The target is sulfurtransferase complex subunit TusD from Buchnera aphidicola.

Target sequence: MIYTIIVMGSIYGTENAISAFLFSSFLLKIRKNNINNIFFYCDGVLNGNKMFYIAKDEHNLIDSWYYLSKEFSINLNICSSAAYRRGVIDDDMALDLGFLHGNLHSAFKLTGLGTLVKSIFSSDRVVQF

Starting binder sequence: NEKEEEKKLKKKIKEASKISEEHKEIFDMMIKILERYLKKELDPGGLEILLDIFDDAIEELVQ

In silico complex, binder last:
């Protein structure tokens, strides 16, 4: 069974992002299902902001996404337009705006919604968080 | 109602496909996704998520 996971909640303020991570981990580690794409949309694009302060005793969800992606070779795609509107930018966009560096974590890739459509097309289930 | 919303979206997708030949493949995929949803071959948790995603994707692709 092939899944597309859509993450619409930030790492703070809701439980949506942590629920998405736990569900994705369950699918990959326990059920041995396939995840086609983990796509970050709307406020979910904030999962790619490397500048969040994470207290030592808190779960570091961004690191968790990174390690999950590396272990299972899962693409972490972020909607570029939603990201830009929410202040999540790569180095190229940062330079255009007059900053030295972007705040996009290296585990994540900015892409368009056409990538999400292609992912859904090739999936059996779509789950939104 | 869900069938009315699907028909509106399908019409919008077809109109966008006529305007933009460059992205015809993506628009064809959108139509097929809706067909799979209606046949219960895709479980997206509801039609609303497809409506929202496809509305935004059409706007992005057509400009």
């Amino acid at each position: 069974m092939i899944y597309t996971i859509i993450v619409m909640g930030s790492i703070y303020g809701t439980e949506n992002a942590i629920s998405a991570f736990l569900f994705s981990s369950f699918l990959l580690k326990i059920r041995k299902n396939n995840i086609n794409n983990i796509f970050f949309y709307c406020d979910g694009v904030l999962n790619g902001n490397k500048m969040f302060y994470i207290a030592k005793d808190e779960h570091n969800l961004i690191d968790s996404w990174y390690y999950l992606s590396k272990e299972f070779s899962i693409n972490l795609n972020i909607c570029s337009s939603a990201a830009y509107r929410r202040g999540v930018i790569d180095d190229d966009m940062a330079l255009d705006l007059g900053f030295l560096h972007g705040n996009l974590h290296s585990a994540f890739k900015l892409t368009g919604l056409g990538t999400l459509v292609k992912s859904i097309f090739s999936s059996d289930r779509v789950v939104q968080f | 109602n869900e069938k009315e919303e699907e028909k509106k979206l399908k019409k919008k997708i077809k109109e966008a496909s006529k305007i933009s030949e460059e992205h015809k493949e993506i628009f064809d995929m959108m139509i097929k996704i809706l067909e799979r949803y209606l046949k219960k071959e895709l479980d997206p948790g509801g039609l609303e998520i497809l409506l929202d995603i496809f509305d935004d994707a059409i706007e992005e692709l057509v400009q």

All structures and binding effects described here are inferred by computation, not observed in experiments.

## Design 1

Q: What do D43V and G45S, both in a binder loop, do to the starting sequence?

A: They are predicted to be harmful and are dropped. Binder D43 makes backbone-to-backbone hydrogen bonds with target D124 and V126, whereas V43 only grazes that stretch. S45, like the glycine, hardly reaches target V126. The lost backbone pairing may explain the result, though neither substitution is tested alone.

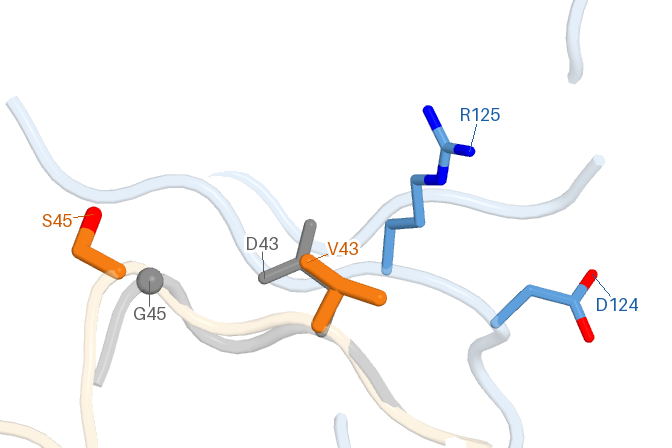
D43V and G45S beside target D124 and R125, with old side chains gray, new ones orange and target residues blue. Each close-up shows one of several predicted models, with close polar atoms joined by dashes; a bond that most other predictions lack is treated as absent in the text.

## Design 2

Q: How does the binder fare with M30G in helix 2 and P44K in the loop?

A: It is far inferior by the score, so the parent sequence stays. Binder M30 normally rests against target V117, and P44 brushes target V126. The variant cannot be placed reliably, leaving its contacts unknown. Glycine removes a nonpolar side chain and may also loosen the helix.

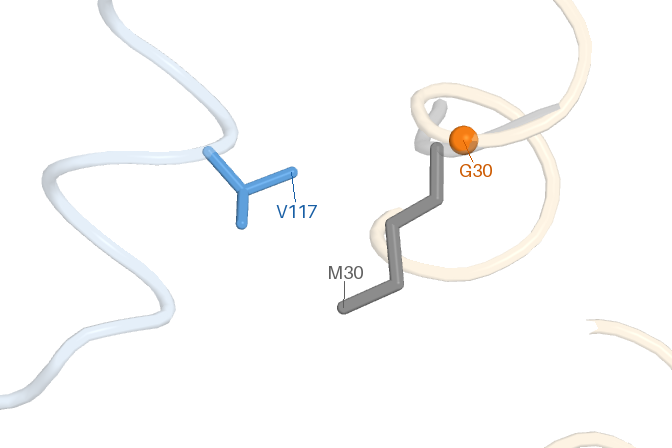
M30G near target V117, with the variant laid onto the parent's pose.

## Design 3

Q: What follows from P44L in the loop with L50Q and D52N in helix 3?

A: The set is predicted to be very harmful and is discarded. In the parent sequence, L50 lies against target I120, while P44 and D52 skim target V126 and Y41, respectively. No trustworthy pose emerges for the variant, but polar glutamine plausibly suits target I120 less well than leucine does.

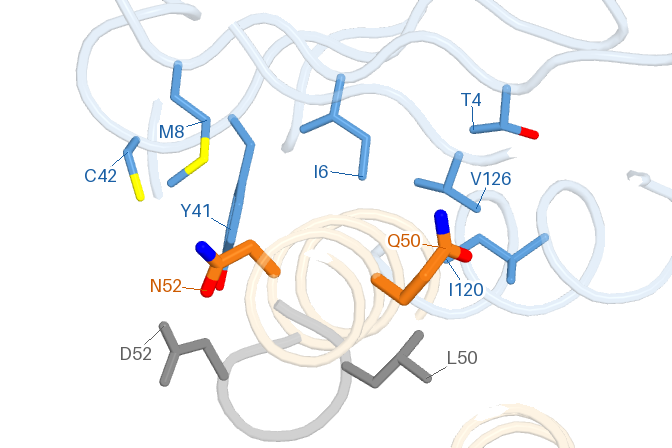
D52N and L50Q laid onto the parent's pose, with target residues including Y41, I120 and V126.

## Design 4

Q: What happens with P44V in the loop and I49G in helix 3?

A: The pair is predicted to boost binding and enters the parent sequence. Binder V44 settles against target V126, which proline scarcely reaches, while G49 gives up most of the contact with target Q128. Binder D43 also gains packing and a salt bridge with target R125. Removing a rigid proline and a bulky isoleucine may let the loop fit the target strand more closely.

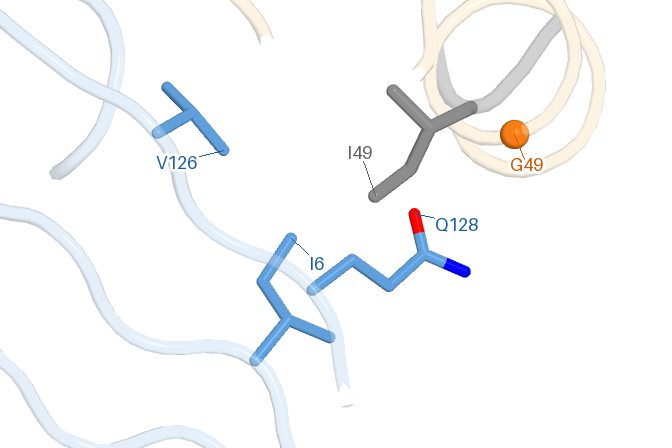
I49G with target I6, V126 and Q128.

## Design 5

Q: What is the effect of K8E in helix 1 with G45S and G46N in the loop?

A: They are predicted to stabilize the complex, and all three carry forward. Where G45 only brushes target V126, S45 pairs with its backbone, lies against target V127 and hydrogen-bonds to the backbone of target Q128. Binder N46 adds a contact with Q128, and binder E60 gains a hydrogen bond to target S81. Position 8 has no lasting contact either way, so the extended pairing along the strand is the likelier explanation.

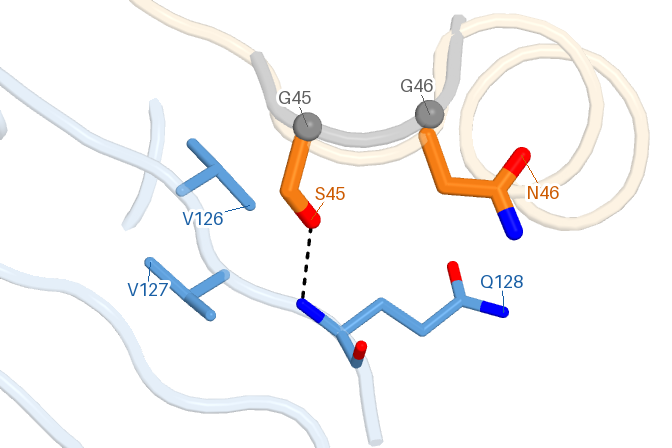
G45S and G46N alongside target V126, V127 and Q128.

## Design 6

Q: How do two aromatic substitutions in helix 2, M29Y and R36W, compare?

A: They are predicted to diminish binding sharply and are not kept. Binder Y29 retains methionine's contacts with target K118 and F121. W36 leans on target F121 but loses arginine's hydrogen bonds to the backbone of target F121 and S123. This end of the target helix may need a hydrogen-bond donor within reach more than another ring.

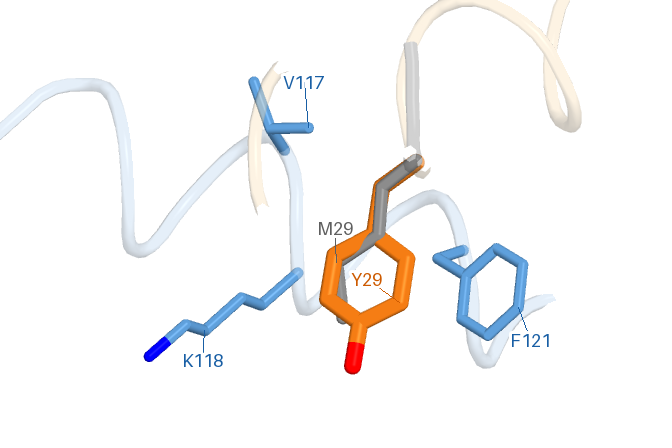
M29Y with target V117, K118 and F121.

## Design 7

Q: What comes of S45Y in the loop and E60W in helix 3?

A: This design is inferior by the score and is set aside. Binder Y45 keeps the backbone pairing with target V126 and touches target R125 and V127, but loses serine's bond to target Q128. W60 merely rests on target S81, whereas glutamate hydrogen-bonds to it and to the backbone of target L113. The added bulk apparently does not repay the lost bonds.

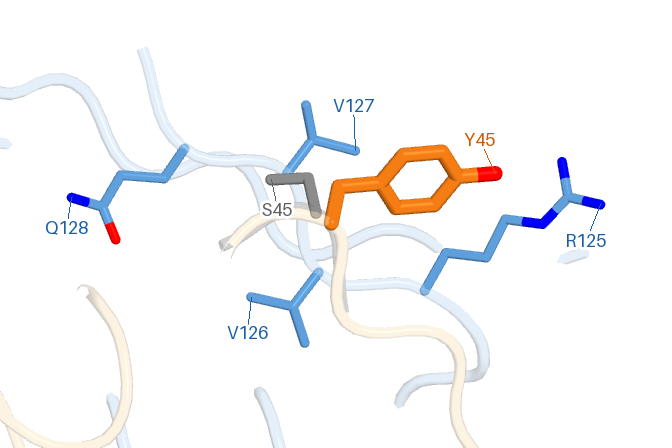
S45Y beside target R125 through Q128.

## Design 8

Q: How does the complex respond to D43Q in the binder's loop and I53F in helix 3?

A: The pair is predicted to destabilize it, and the parent sequence stands. Binder Q43 preserves the backbone pairing but trades the salt bridge with target R125 for a hydrogen bond. F53 leaves target I6 and Y41, keeps L116, and reaches L113, V117 and I120, while binder F54 loses V117. The new ring may crowd its neighbor while leaving the target strands less covered.

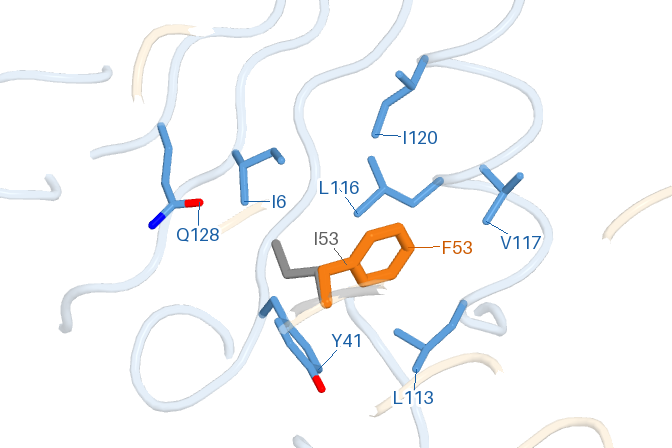
I53F among target residues including I6, Y41, L113, L116, V117 and I120.

## Design 9

Q: What about R36S in helix 2 together with L42K in the loop?

A: The combination is predicted to be harmless, but offers no gain and is not adopted. Binder S36 loses arginine's bonds to the backbone of target F121 and S123. K42, replacing a leucine that rests on target D124, now bonds to the backbone of target I120, F121 and S123. Lysine seems to take over arginine's role from another position.

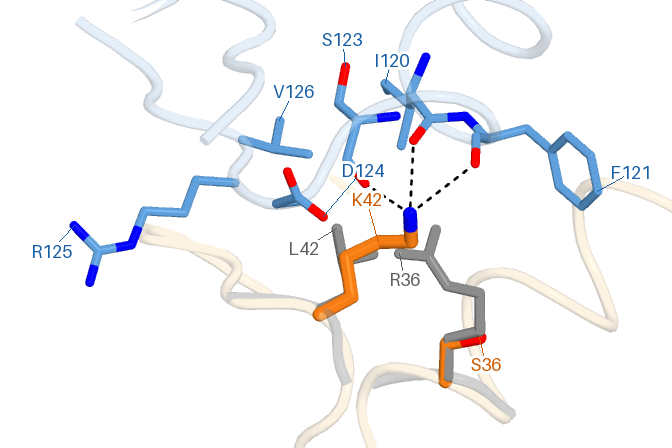
L42K and R36S with target residues including I120, F121, S123 and D124.

## Design 10

Q: What results from Y37W in helix 2 and D43V in the loop?

A: These substitutions are predicted to be helpful and join the parent sequence. Binder V43 loses the salt bridge but still lies against target R125 and pairs with the backbone of target D124 and V126. Binder L42 gains contact with V126, while neither residue at 37 steadily touches the target. Unlike in design 1, valine coexists with the pairing, perhaps because the loop has since changed. Which substitution supplies the gain is unresolved.

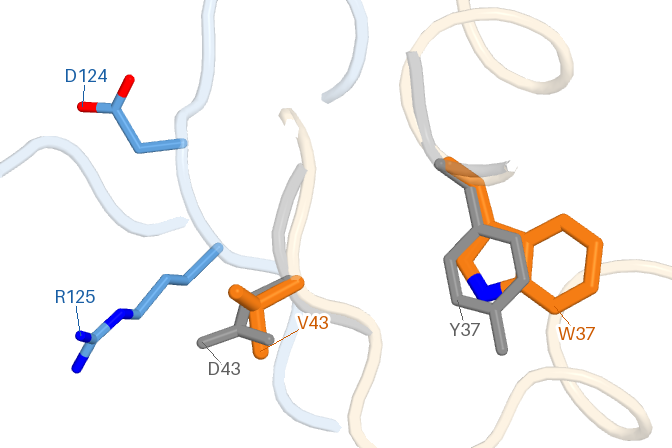
D43V and Y37W, shown with target D124 and R125.

## Design 11

Q: Where do E35Q in helix 2 and L42I in the loop leave the binder?

A: It is far inferior by the score, and both are dropped. Binder I42 keeps target D124 and V126 and exchanges R125 for S123, while binder I53 gains target L116. Position 35 has no persistent contact before or after. These modest shifts do not explain so large a decline.

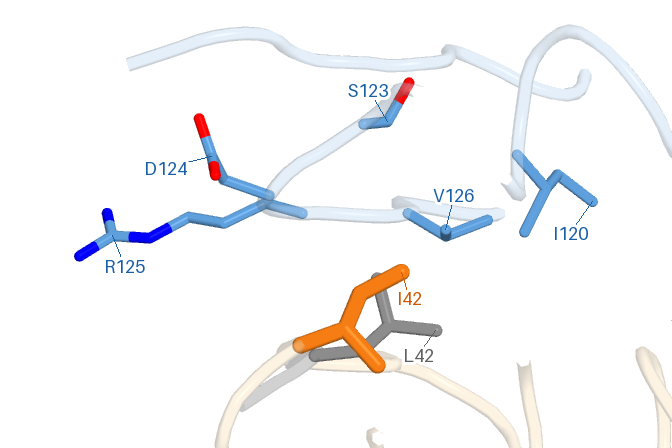
L42I with target I120 and S123 through V126.

## Design 12

Q: What do I13S in helix 1 and A57V in helix 3 bring?

A: They are predicted to destabilize the complex greatly and are rejected. Binder V57 adds target V117 to alanine's contact with target L113; binder F54 loses V117, and binder I53 gains target L116. Position 13 makes no steady target contact, but replacing isoleucine with a small polar residue could weaken the binder's own fold.

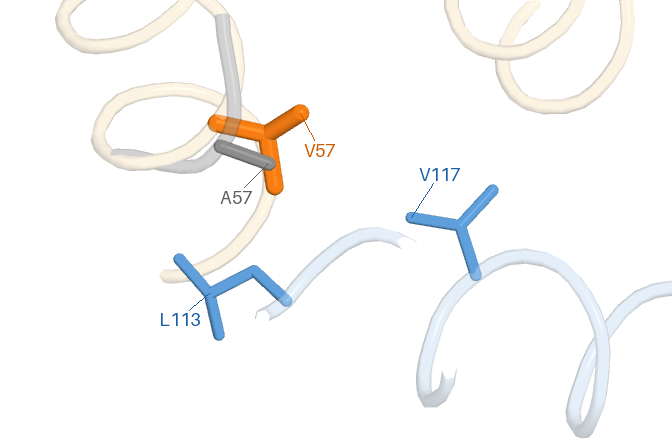
A57V next to target L113 and V117.

## Design 13

Q: How does L42I in the loop fare alongside A57V and L61F in helix 3?

A: The trio is predicted to be harmless, with the parent sequence retained. Binder I42 again swaps target R125 for S123, V57 stays on target L113, and F61 grazes target G114. Binder I33 and F54 both lose target V117. Since L42I and A57V are tolerated here, suspicion in designs 11 and 12 shifts toward E35Q and I13S, without proof.

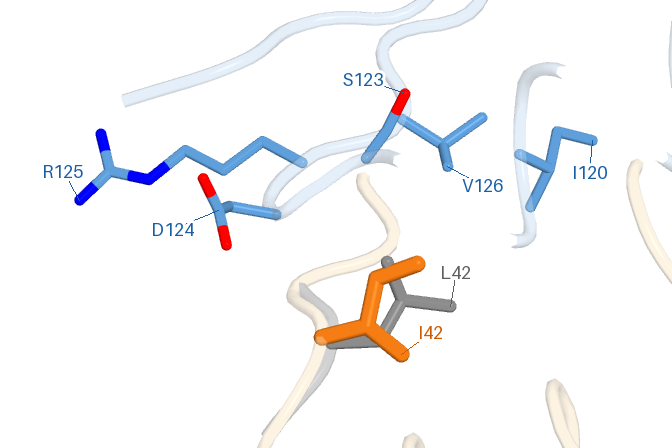
L42I near target I120, S123, D124, R125 and V126.

## Design 14

Q: What happens with L9M, K32Q and D55A, one in each binder helix?

A: Predicted binding is about unchanged, and none is kept. Binder Q32 lies against target F121 as lysine does, suggesting that this contact needs no positive charge. Positions 9 and 55 have no regular target partner. Elsewhere, binder I53 gains target L116 and binder I26 loses target G114.

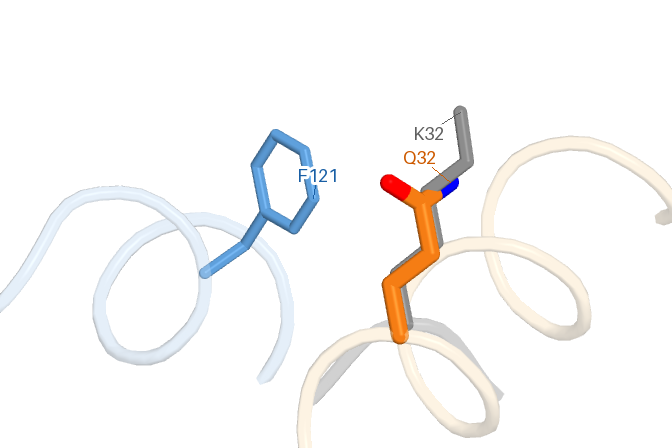
K32Q beside target F121.

## Design 15

Q: What if K32Q in helix 2 is paired with L42I in the loop?

A: The design is roughly level by the score, so the parent sequence remains. Binder Q32 still meets target F121, and I42 holds target D124 and V126 but not R125. Binder I33 loses target V117. Both substitutions preserve most of the local packing, which may be why they are tolerated.

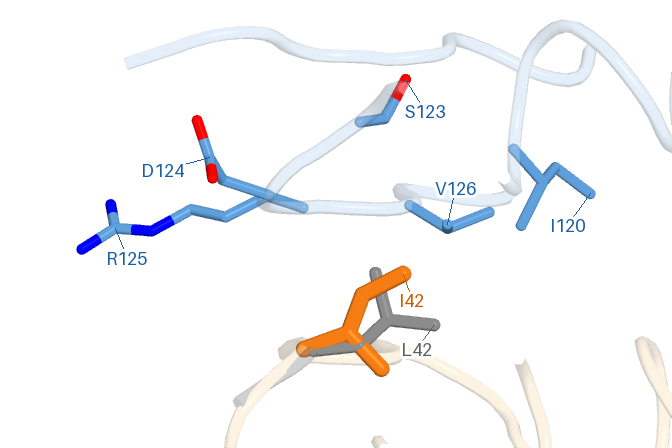
L42I and the target's I120 and S123 through V126.

## Design 16

Q: What is the outcome of V43T in the loop with L50F and D56I in helix 3?

A: They are predicted to diminish binding greatly and are discarded. Binder T43 keeps the backbone pairing but loses target R125, and F50, like leucine in the current parent, only skims target I120 and Q128. I56 replaces a hydrogen bond to target Y41 with nonpolar contacts to Y41 and L113. Binder I26, L42 and I53 also lose target G114, V126 and Y41, respectively. The cost may be spread across these losses.

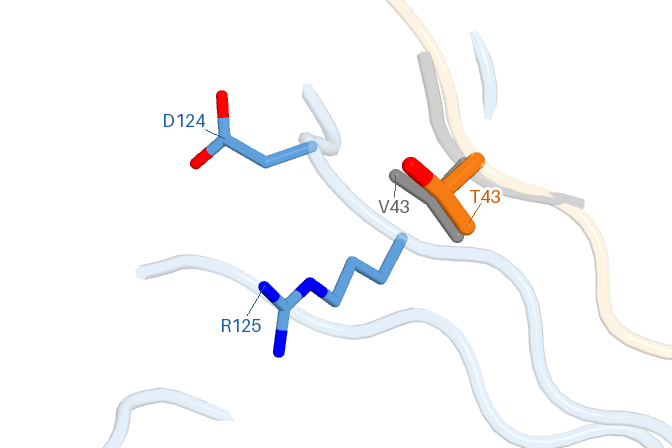
V43T with target D124 and R125.

## Design 17

Q: How do L42I and S45N in the loop, plus E59D in helix 3, perform?

A: They are predicted to be harmless overall but do not carry forward. Binder N45 reproduces serine's contacts with target V126, V127 and Q128, so either small polar residue seems to serve. I42 makes only glancing contacts, and position 59 has no steady ones. Binder V44 regains packing against target V126, while binder R36 loses its bond to target S123.

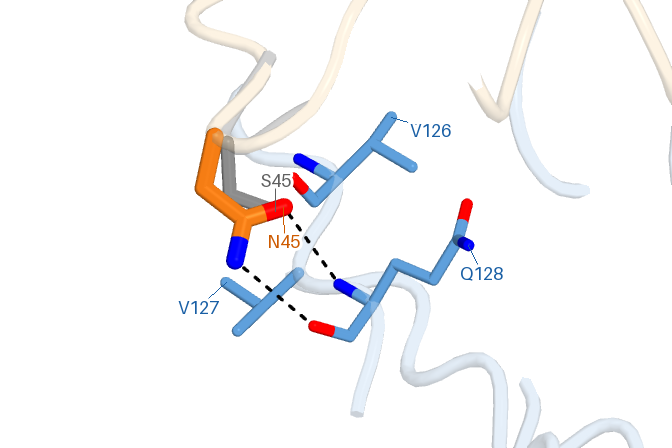
S45N alongside target V126, V127 and Q128.

## Design 18

Q: What follows from E41D in the loop with F54L and A57L in helix 3?

A: The result is about even by the score, leaving the parent sequence in place. Binder L54 largely withdraws from target V117 while L57 reaches it and keeps target L113, a possible compensation. Position 41 still just brushes target D124. Binder I53 gains target L116, while binder I26 and M30 lose target G114 and V117, respectively.

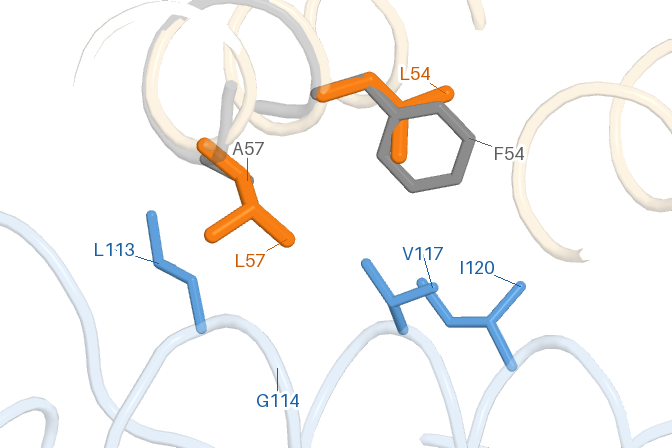
A57L and F54L with target L113, G114, V117 and I120.

## What the predictions favor

Design 10 is the best overall, far superior to the start by the score, and its interface is modelled with confidence. It carries K8E, Y37W, D43V, P44V, G45S, G46N and I49G.

Final binder sequence: NEKEEEKELKKKIKEASKISEEHKEIFDMMIKILERWLKKELVVSNLEGLLDIFDDAIEELVQ

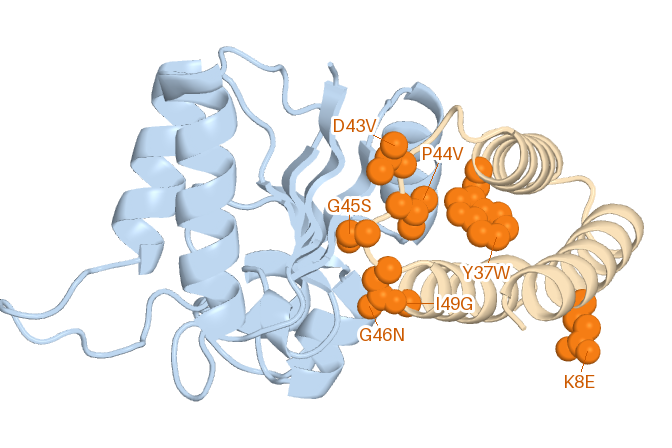
The whole final complex, with the target pale blue, the binder pale orange and side chains that differ from the start as orange spheres.

The predictions favor a binder loop that pairs with the target backbone along D124 to Q128, and every improvement includes a substitution in this loop. Binder position 43 can be valine or aspartate, provided its backbone bonds survive. Position 45 suits a small polar residue such as serine or asparagine, with N46 beside it against target Q128. V44 and G49 accompany this arrangement, though their separate contributions are unknown.

Against the target helix from L113 to F121, the models favor mostly nonpolar side chains: binder I26, M29, M30, I33, F54 and A57, with I53 covering target I6 and Y41 nearby. They also favor polar anchors, namely binder D56 for target Y41 and a long donor for the backbone of target F121 and S123, supplied by binder R36 or, in its absence, K42. Binder positions 32, 42 and 57 allow some variation.

The predictions argue against trading hydrogen-bonding side chains for bulky hydrophobic ones at binder positions 36, 45, 56 and 60, and against phenylalanine at 53. They also disfavor designs that put glycine or polar residues in place of binder I13, M30 or L50, and E35Q remains suspect. Because each of these substitutions comes with others, the cautions apply most firmly to the combinations tried.